# Shaping a nanobody against a HEPN AbiU2-like protein

The target is a HEPN AbiU2-like domain-containing protein from Flavobacteriaceae.

Target sequence: MYTSKDILFHIKHYENELTESYQLLGFLESGAVKGNTSVAQSSIEEVIKHIKFICFFTSCFLDIASSLRGLVDCDTHWERKFYLKNGFVVIYESVKTFGKHQKEIHSLIKSDFPQLEHRYKVITQNLRKLKKEHKYDKIIATFRNKAGAHYDENFEAYFENLKLIDKPISVKTLSDFANFLMSLIVFWSDLIDIFNNKTEKDMRAAKEKISGNDVTVITADLTNSESNENC

Starting nanobody, numbered sequentially rather than by an antibody scheme: QVQLVESGGGLVQPGGRLRLSCAASGFTLDDFLRQWYRQSPGTERELVAAIPPKSDSADYGDSVKGRFTISRDNAKTTVYLEMNSLKPEDTATYYCSATDLRDRYWGRGTQVTVSS

Structure prediction before any mutation:
């Protein structure tokens, strides 16, 4: 059985991963590499798309993992409801967003990263199993559709909506979808590593043709960006 | 069936070094946090080191920082603990562990004895 400390270690790790990914995104979007590298603009645009996905799903993971830690550590029934509510909203939004982009992601993988296509299919199959097991379309989507009214005077409707998710199985639901999001993050990290290795080789080859003996590691240049966020 | 098997323990003199290995079978470790724990008789298990999925980043217990290094071999699903500058107080049974946000697995342990 995992502990509050195990969850904390995952949160700290993926906070770091998100910070690094977001710094890289800011660097690439700033235009700092424009005109200073031989990397094709289309390759940069594709990396930006994948970095945006990993940033989003990492933030979703962090929110669910934080809710799980809160559930382990909380002392009151209302704190339990608070953490369950926040976690289930994130499950809904993350699964909805993944479904919205699923075909686009698959198409990119087939064309540019065919060695990863089997892993991607396994991930989507696992998501379908989780949605069925936890009745995503019936329970989770219904909860989220009703939660939009939680800040009006109708406490009775709000409280009845909370009952949909305040069940013994709900901690397992959060855990299962957190693990699903973690599998996505690891998958995208591998995809970005493959792309970075390809880009680094192209940069090195171009510089060798020009200078013959002067090689600059492109990864170091991509990591020297100034972050626009203080988290 | 998931199995974690530690190896590389033994008797070593103070100031010596050892390298522990933890091999996994029955699943891949890509999504798992990998850890080393240790336990001396009459004490609770203590975290020694942890390494997250797909990362070079690691965390260490205060008493072993700078002396111990955890690493993982992505291709072989094996995790290592390099132990340098060993002290008598490092004498313990060392256990590897693998966790995600649902499951935890333990190895059987390997004995490390630093003679005094």
């Amino acid at each position: 059985m995992y502990t509050s400390k195990d969850i904390l270690f995952h949160i700290k790790h993926y906070e770091n991963e998100l910070t690094e990914s977001y710094q890289l995104l800011g660097f690439l979007e700033s235009g700092a590499v424009k005109g200073n590298t031989s990397v094709a603009q289309s390759s940069i645009e594709e990396v930006i798309k994948h970095i945006k996905f990993i940033c989003f799903f990492t933030s979703c993971f962090l929110d669910i993992a934080s809710s799980l830690r809160g559930l382990v550590d909380c002392d009151t029934h209302w704190e339990r409801k608070f953490y369950l509510k926040n976690g289930f909203v994130v499950i809904y939004e993350s699964v909805k967003t993944f479904g919205k982009h699923q075909k686009e992601i698959h198409s990119l993988i087939k064309s540019d990263f065919p060695q990863l296509e089997h892993r991607y299919k396994v991930i989507t199959q696992n998501l379908r199993k989780l949605k069925k097991e936890h009745k995503y379309d019936k329970i989770i989507a219904t909860f989220r559709n009703k939660a939009g009214a939680h800040y009006d005077e109708n406490f009775e409707a709000y409280f009845e909506n909370l009952k949909l998710i305040d069940k013994p199985i709900s901690v397992k639901t959060l855990s299962d979808f957190a693990n699903f999001l973690m599998s996505l993050i690891v998958f995208w990290s591998d995809l970005i590593d493959i792309f970075n290795n390809k880009t680094e080789k192209d940069m090195r080859a171009a510089k060798e043709k020009i200078s013959g003996n002067d090689v600059t590691v492109i990864t170091a240049d991509l990591t020297n960006s100034e972050s626009n966020e203080n988290c | 069936q998931v199995q974690l098997v530690e190896s590389g323990g033994g008797l070593v003199q103070p100031g010596g070094r050892l390298r522990l290995s933890c091999a996994a079978s029955g699943f891949t470790l890509d999504d798992f946090l990998r850890q080393w724990y240790r336990q001396s008789p009459g004490t609770e298990r203590e975290l020694v080191a942890a390494i997250p999925p797909k990362s070079d980043s690691a965390d260490y217990g205060d008493s072993v920082k700078g002396r111990f290094t955890i690493s993982r071999d992505n291709a072989k699903t094996t995790v290592y603990l390099e132990m340098n500058s060993l002290k008598p107080e490092d004498t313990a049974t060392y256990y590897c562990s693998a966790t995600d946000l649902r499951d935890r697995y333990w190895g059987r342990g390997t004995q490390v004895t630093v003679s005094s």

All structures and effects described here come from computation, not from experiment.

## CDR3 and its partners in CDR2

The binder's Arg102 forms a salt bridge with target Asp176, but also lies near the positive target Lys172. Does R102H reduce predicted binding?

Result: Yes, it reduces it, so the starting nanobody remains our reference, the best design so far. No reliable binding pose emerges. Histidine, shorter and mostly neutral, probably cannot replace the salt bridge.

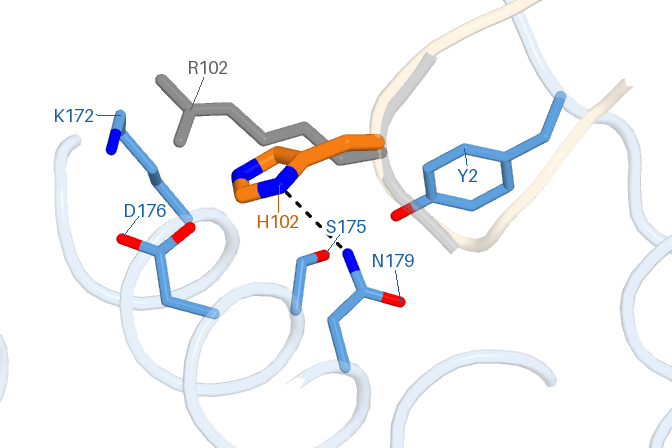
R102H near target Lys172 and Asp176, with the old side chain gray, the new one orange and target residues blue. These views use one predicted model apiece and draw its polar contacts as dashes; the description keeps to bonds found in a majority of the models.

The binder's Leu101 rests against target Ile7, His10, Phe61 and Leu68, while its backbone hydrogen-bonds to target Ser175 and Asn179. Can you tell me whether predicted binding gets worse or better with L101Q?

Result: Worse, most likely. The nanobody's placement becomes uncertain, plausibly because a polar amide suits this largely hydrophobic pocket poorly.

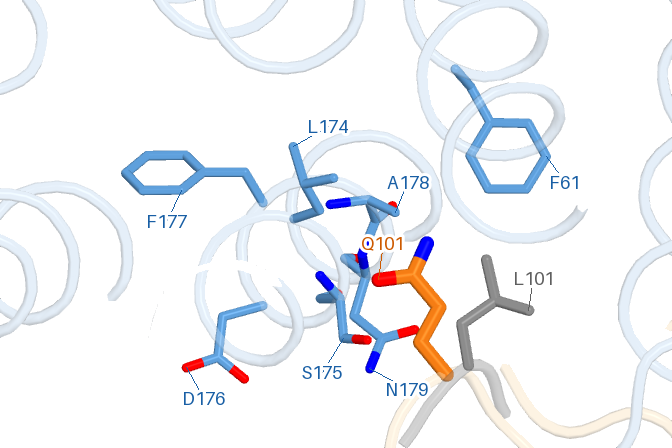
L101Q laid onto the reference pose, near target Phe61, Ser175 and Asn179.

The binder's Ile51 only grazes target Phe9, whereas its Leu101 occupies that pocket. If we swap in I51V+L101R, is the binder expected to hold on any differently?

Result: Yes, it is predicted to lose hold, and no dependable complex is found. Burying arginine's charge is the likelier cause, though the two substitutions are not tested separately.

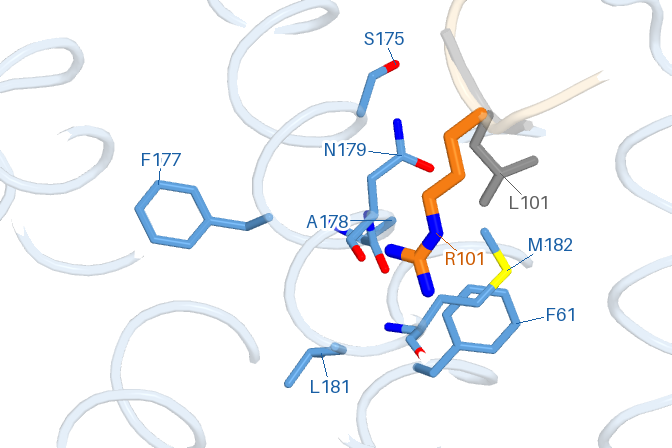
L101R laid onto the reference pose, near target Phe61, Ala178 and Met182.

The binder's Asp100 lies against target Asn179. Is modelled binding gained or reduced with D100G?

Result: Reduced. The new contacts cannot be read with confidence. Glycine removes the side chain and may loosen the loop that presents binder Leu101.

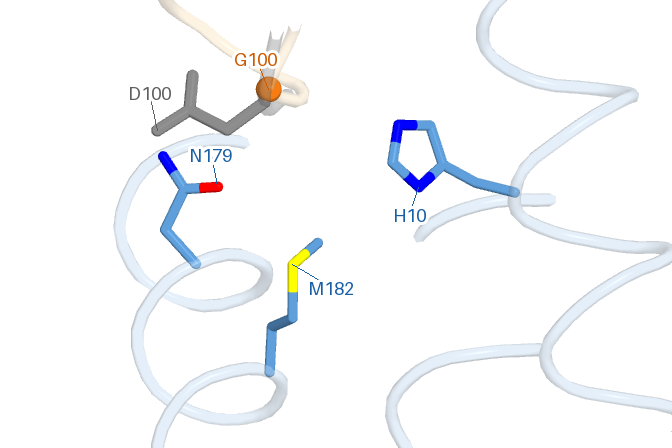
D100G near target His10, Asn179 and Met182.

In CDR2, the binder's Ser55 just brushes target His13 and Glu17. Does S55D reduce computed binding?

Result: Yes, it does. The pose is uncertain, but repulsion between the added carboxylate and target Glu17 is a reasonable guess.

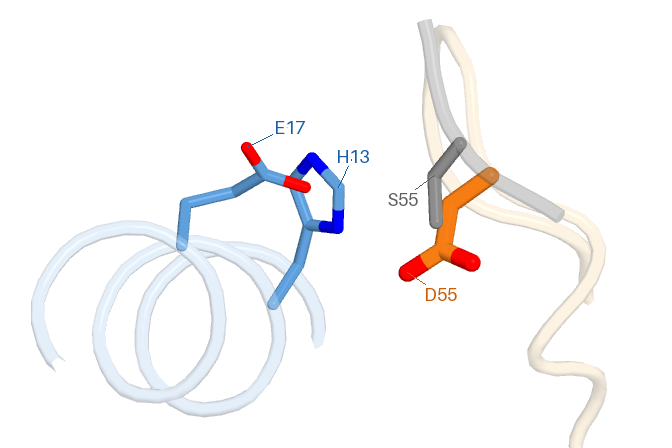
S55D beside target His13 and Glu17.

Return to the binder's Arg102, paired with target Asp176. Would you say predicted binding gets worse or better with R102Y?

Result: Worse, most likely, with no trustworthy placement. Tyrosine offers bulk and a hydroxyl, which apparently cannot stand in for a positive charge.

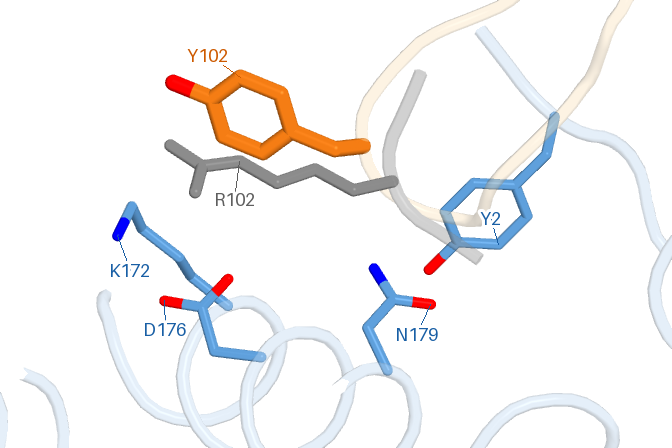
R102Y laid onto the reference pose, near target Tyr2, Lys172 and Asp176.

If we instead replace that salt-bridging arginine through R102I, does the modelled binder hold on any differently?

Result: Yes, its predicted hold weakens, and its position is unresolved. Histidine, tyrosine and isoleucine all fall short, suggesting that pairing with target Asp176 outweighs any repulsion from target Lys172.

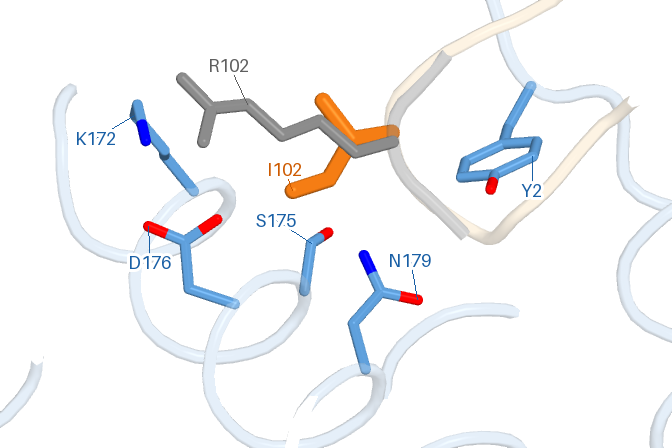
R102I near target Lys172, Ser175 and Asp176.

Consider the binder's Leu101 again, nestled against target Phe61 and Leu68. Is predicted binding gained or reduced with L101T?

Result: Reduced, and no clear pose appears. Threonine is smaller and more polar, so it probably leaves the pocket underfilled.

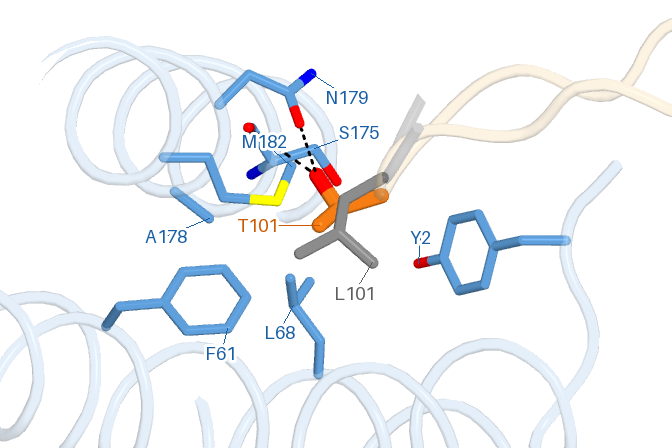
L101T among target Phe61, Leu68, Ala178 and Met182.

The binder's Lys54 touches target Val186 and forms a salt bridge with target Asp190. Does changing it together with the pocket leucine, K54R+L101F, reduce predicted binding?

Result: No, it increases it, and this design becomes the reference. Binder Arg54 keeps lysine's contacts. Binder Phe101 keeps leucine's and adds packing against target Ala65, Ser175, Ala178, Asn179 and Met182. Elsewhere, binder Leu33 now meets target Asp6, and binder Thr99 meets target Tyr2.

Fuller hydrophobic filling would fit the losses with glutamine, arginine and threonine at position 101, but neither substitution can take the credit alone.

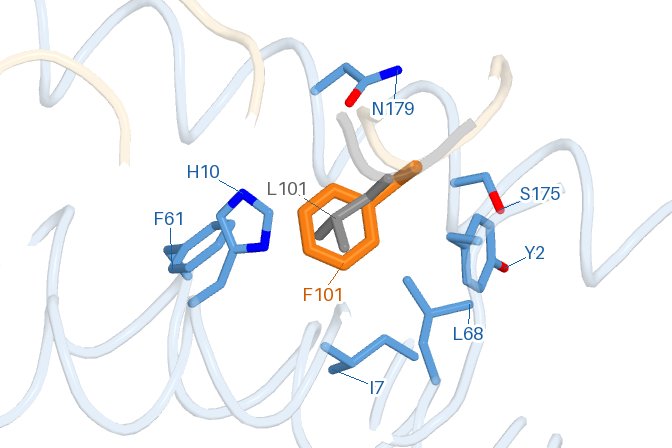
L101F among target Ile7, His10, Phe61 and Leu68.

In this reference, the binder's Asp100 both touches and hydrogen-bonds to target Asn179. Can you tell whether computed binding gets worse or better with D100N?

Result: Most likely neither, so the reference keeps Asp100. Asparagine retains the packing without the hydrogen bond. Set beside the glycine result, this suggests that a side chain of this shape matters more than its charge.

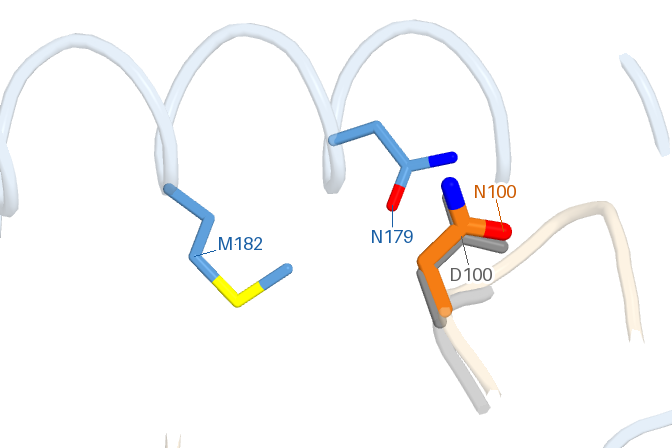
D100N beside target Asn179 and Met182.

## Around the target's histidines and acidic residues

The binder's Pro52 leans on target His13. If we swap in P52E, is the binder expected to hold on any differently?

Result: Yes, it is predicted to hold on better, and P52E joins the reference. Binder Glu52 lies against target Phe9 and His13 and hydrogen-bonds to target His10. Binder Ser57 gains packing and a hydrogen bond with target His13, while binder Phe101 loses touch with target Met182. The new polar contacts plausibly account for the gain.

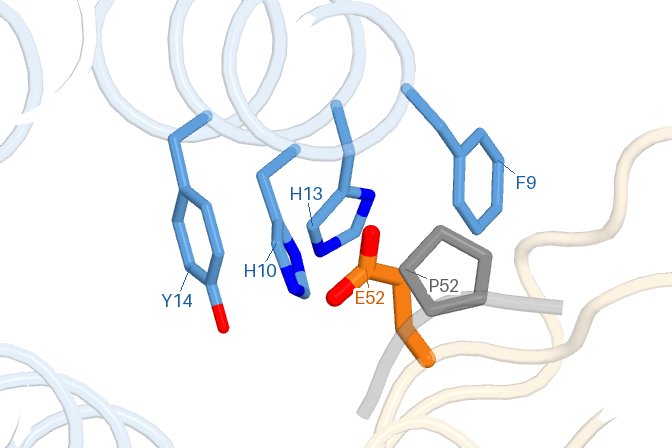
P52E near target Phe9, His10 and His13.

The binder's Arg54 touches target Val186 and pairs with target Asp190, while its Arg102 touches target Lys172 and Ser175 and pairs with target Asp176. Each also has a positive neighbour, target Arg119 and Lys172 respectively. Is predicted binding gained or reduced with R54D+R102H?

Result: Greatly reduced, so the reference stands. Binder Asp54 hydrogen-bonds to target His13, Tyr14 and Ser189, binder His102 hydrogen-bonds to target Asp176, and binder Lys76 now pairs with target Asp190. These contacts apparently cannot repay the loss of both arginine salt bridges. Since R102H also hurts on its own, the share due to R54D is unclear.

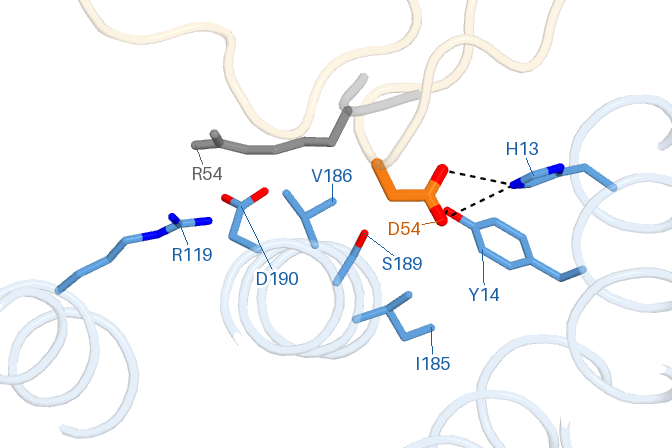
R54D among target His13, Tyr14, Val186 and Asp190.

## The rim of the interface

In CDR1, the binder's Asp31 sits against target Ser183. Does D31N reduce modelled binding?

Result: No, it increases it, and D31N is carried forward. Binder Asn31 touches the same serine, so the contacts do not explain the gain.

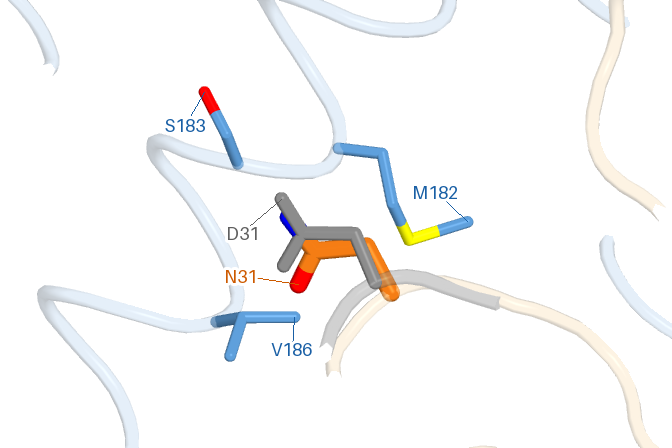
D31N near target Met182, Ser183 and Val186.

The binder's Thr99 meets target Tyr2 through packing and a backbone hydrogen bond. Can you tell me whether predicted binding gets worse or better with T99K?

Result: Worse, most likely, and the threonine stays. Binder Lys99 preserves those contacts and forms a salt bridge with target Asp6, but binder Arg104 loses its own bridge to that aspartate. The new charge seems to compete for a partner already taken.

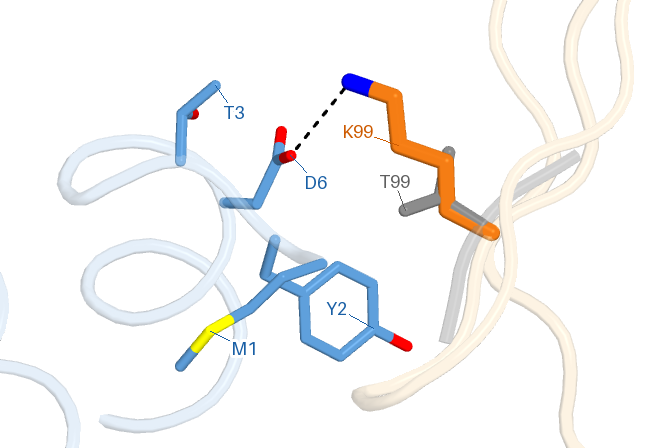
T99K near target Tyr2 and Asp6.

The binder's Ser55 now makes only glancing contact with target His13. If we swap in S55G, does the modelled binder hold on any differently?

Result: Yes, its predicted hold improves, making this the reference. Binder Gly55 has no lasting target contact itself. However, binder Asp56 takes over from Ser57 in hydrogen-bonding to target His13, despite approaching target Glu17, and binder Leu29 reaches target Val122. Glycine may let the loop settle differently without adding the charge that aspartate brings to position 55.

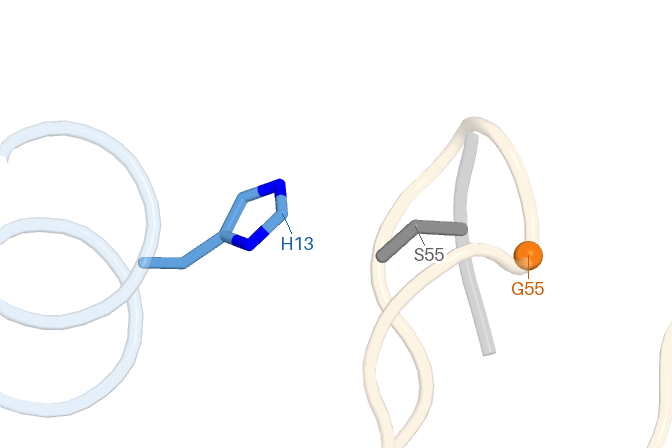
S55G beside target His13.

## The whole interface

The best design is D31N+P52E+K54R+S55G+L101F. Its predicted binding is far better than the starting nanobody's, and its interface is modelled with confidence.

Final sequence: QVQLVESGGGLVQPGGRLRLSCAASGFTLDNFLRQWYRQSPGTERELVAAIEPRGDSADYGDSVKGRFTISRDNAKTTVYLEMNSLKPEDTATYYCSATDFRDRYWGRGTQVTVSS

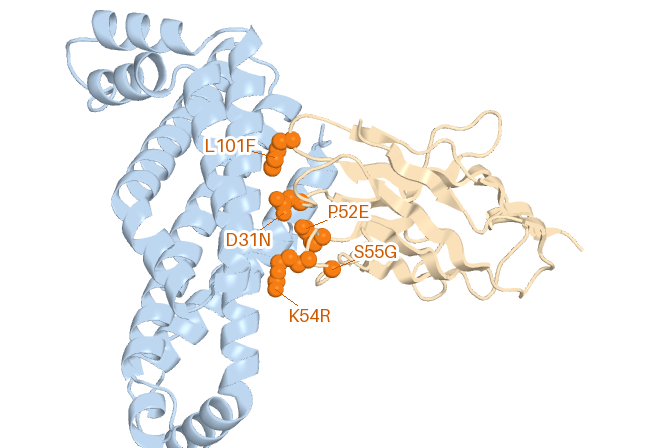
The final complex, with the target pale blue, the binder pale orange and side chains that differ from the start as orange spheres.

What does this target want from a binder? In CDR3, the predictions favor a large hydrophobic side chain at 101 for the pocket around target Phe61 and Leu68. Beside it, they favor arginine at 102 for target Asp176, and aspartate or asparagine at 100. In CDR2, they favor glutamate at 52 facing target His10, glycine at 55, and probably a positive residue at 54 for target Asp190 and Asp193, both of which pair with binder Arg54 in the final model. In CDR1, they prefer asparagine to aspartate at 31.

The predictions argue against polar or charged residues at binder position 101, giving up the charge at 102, glycine at 100, aspartate at 55, and a lysine at 99 that may compete with binder Arg104 for target Asp6.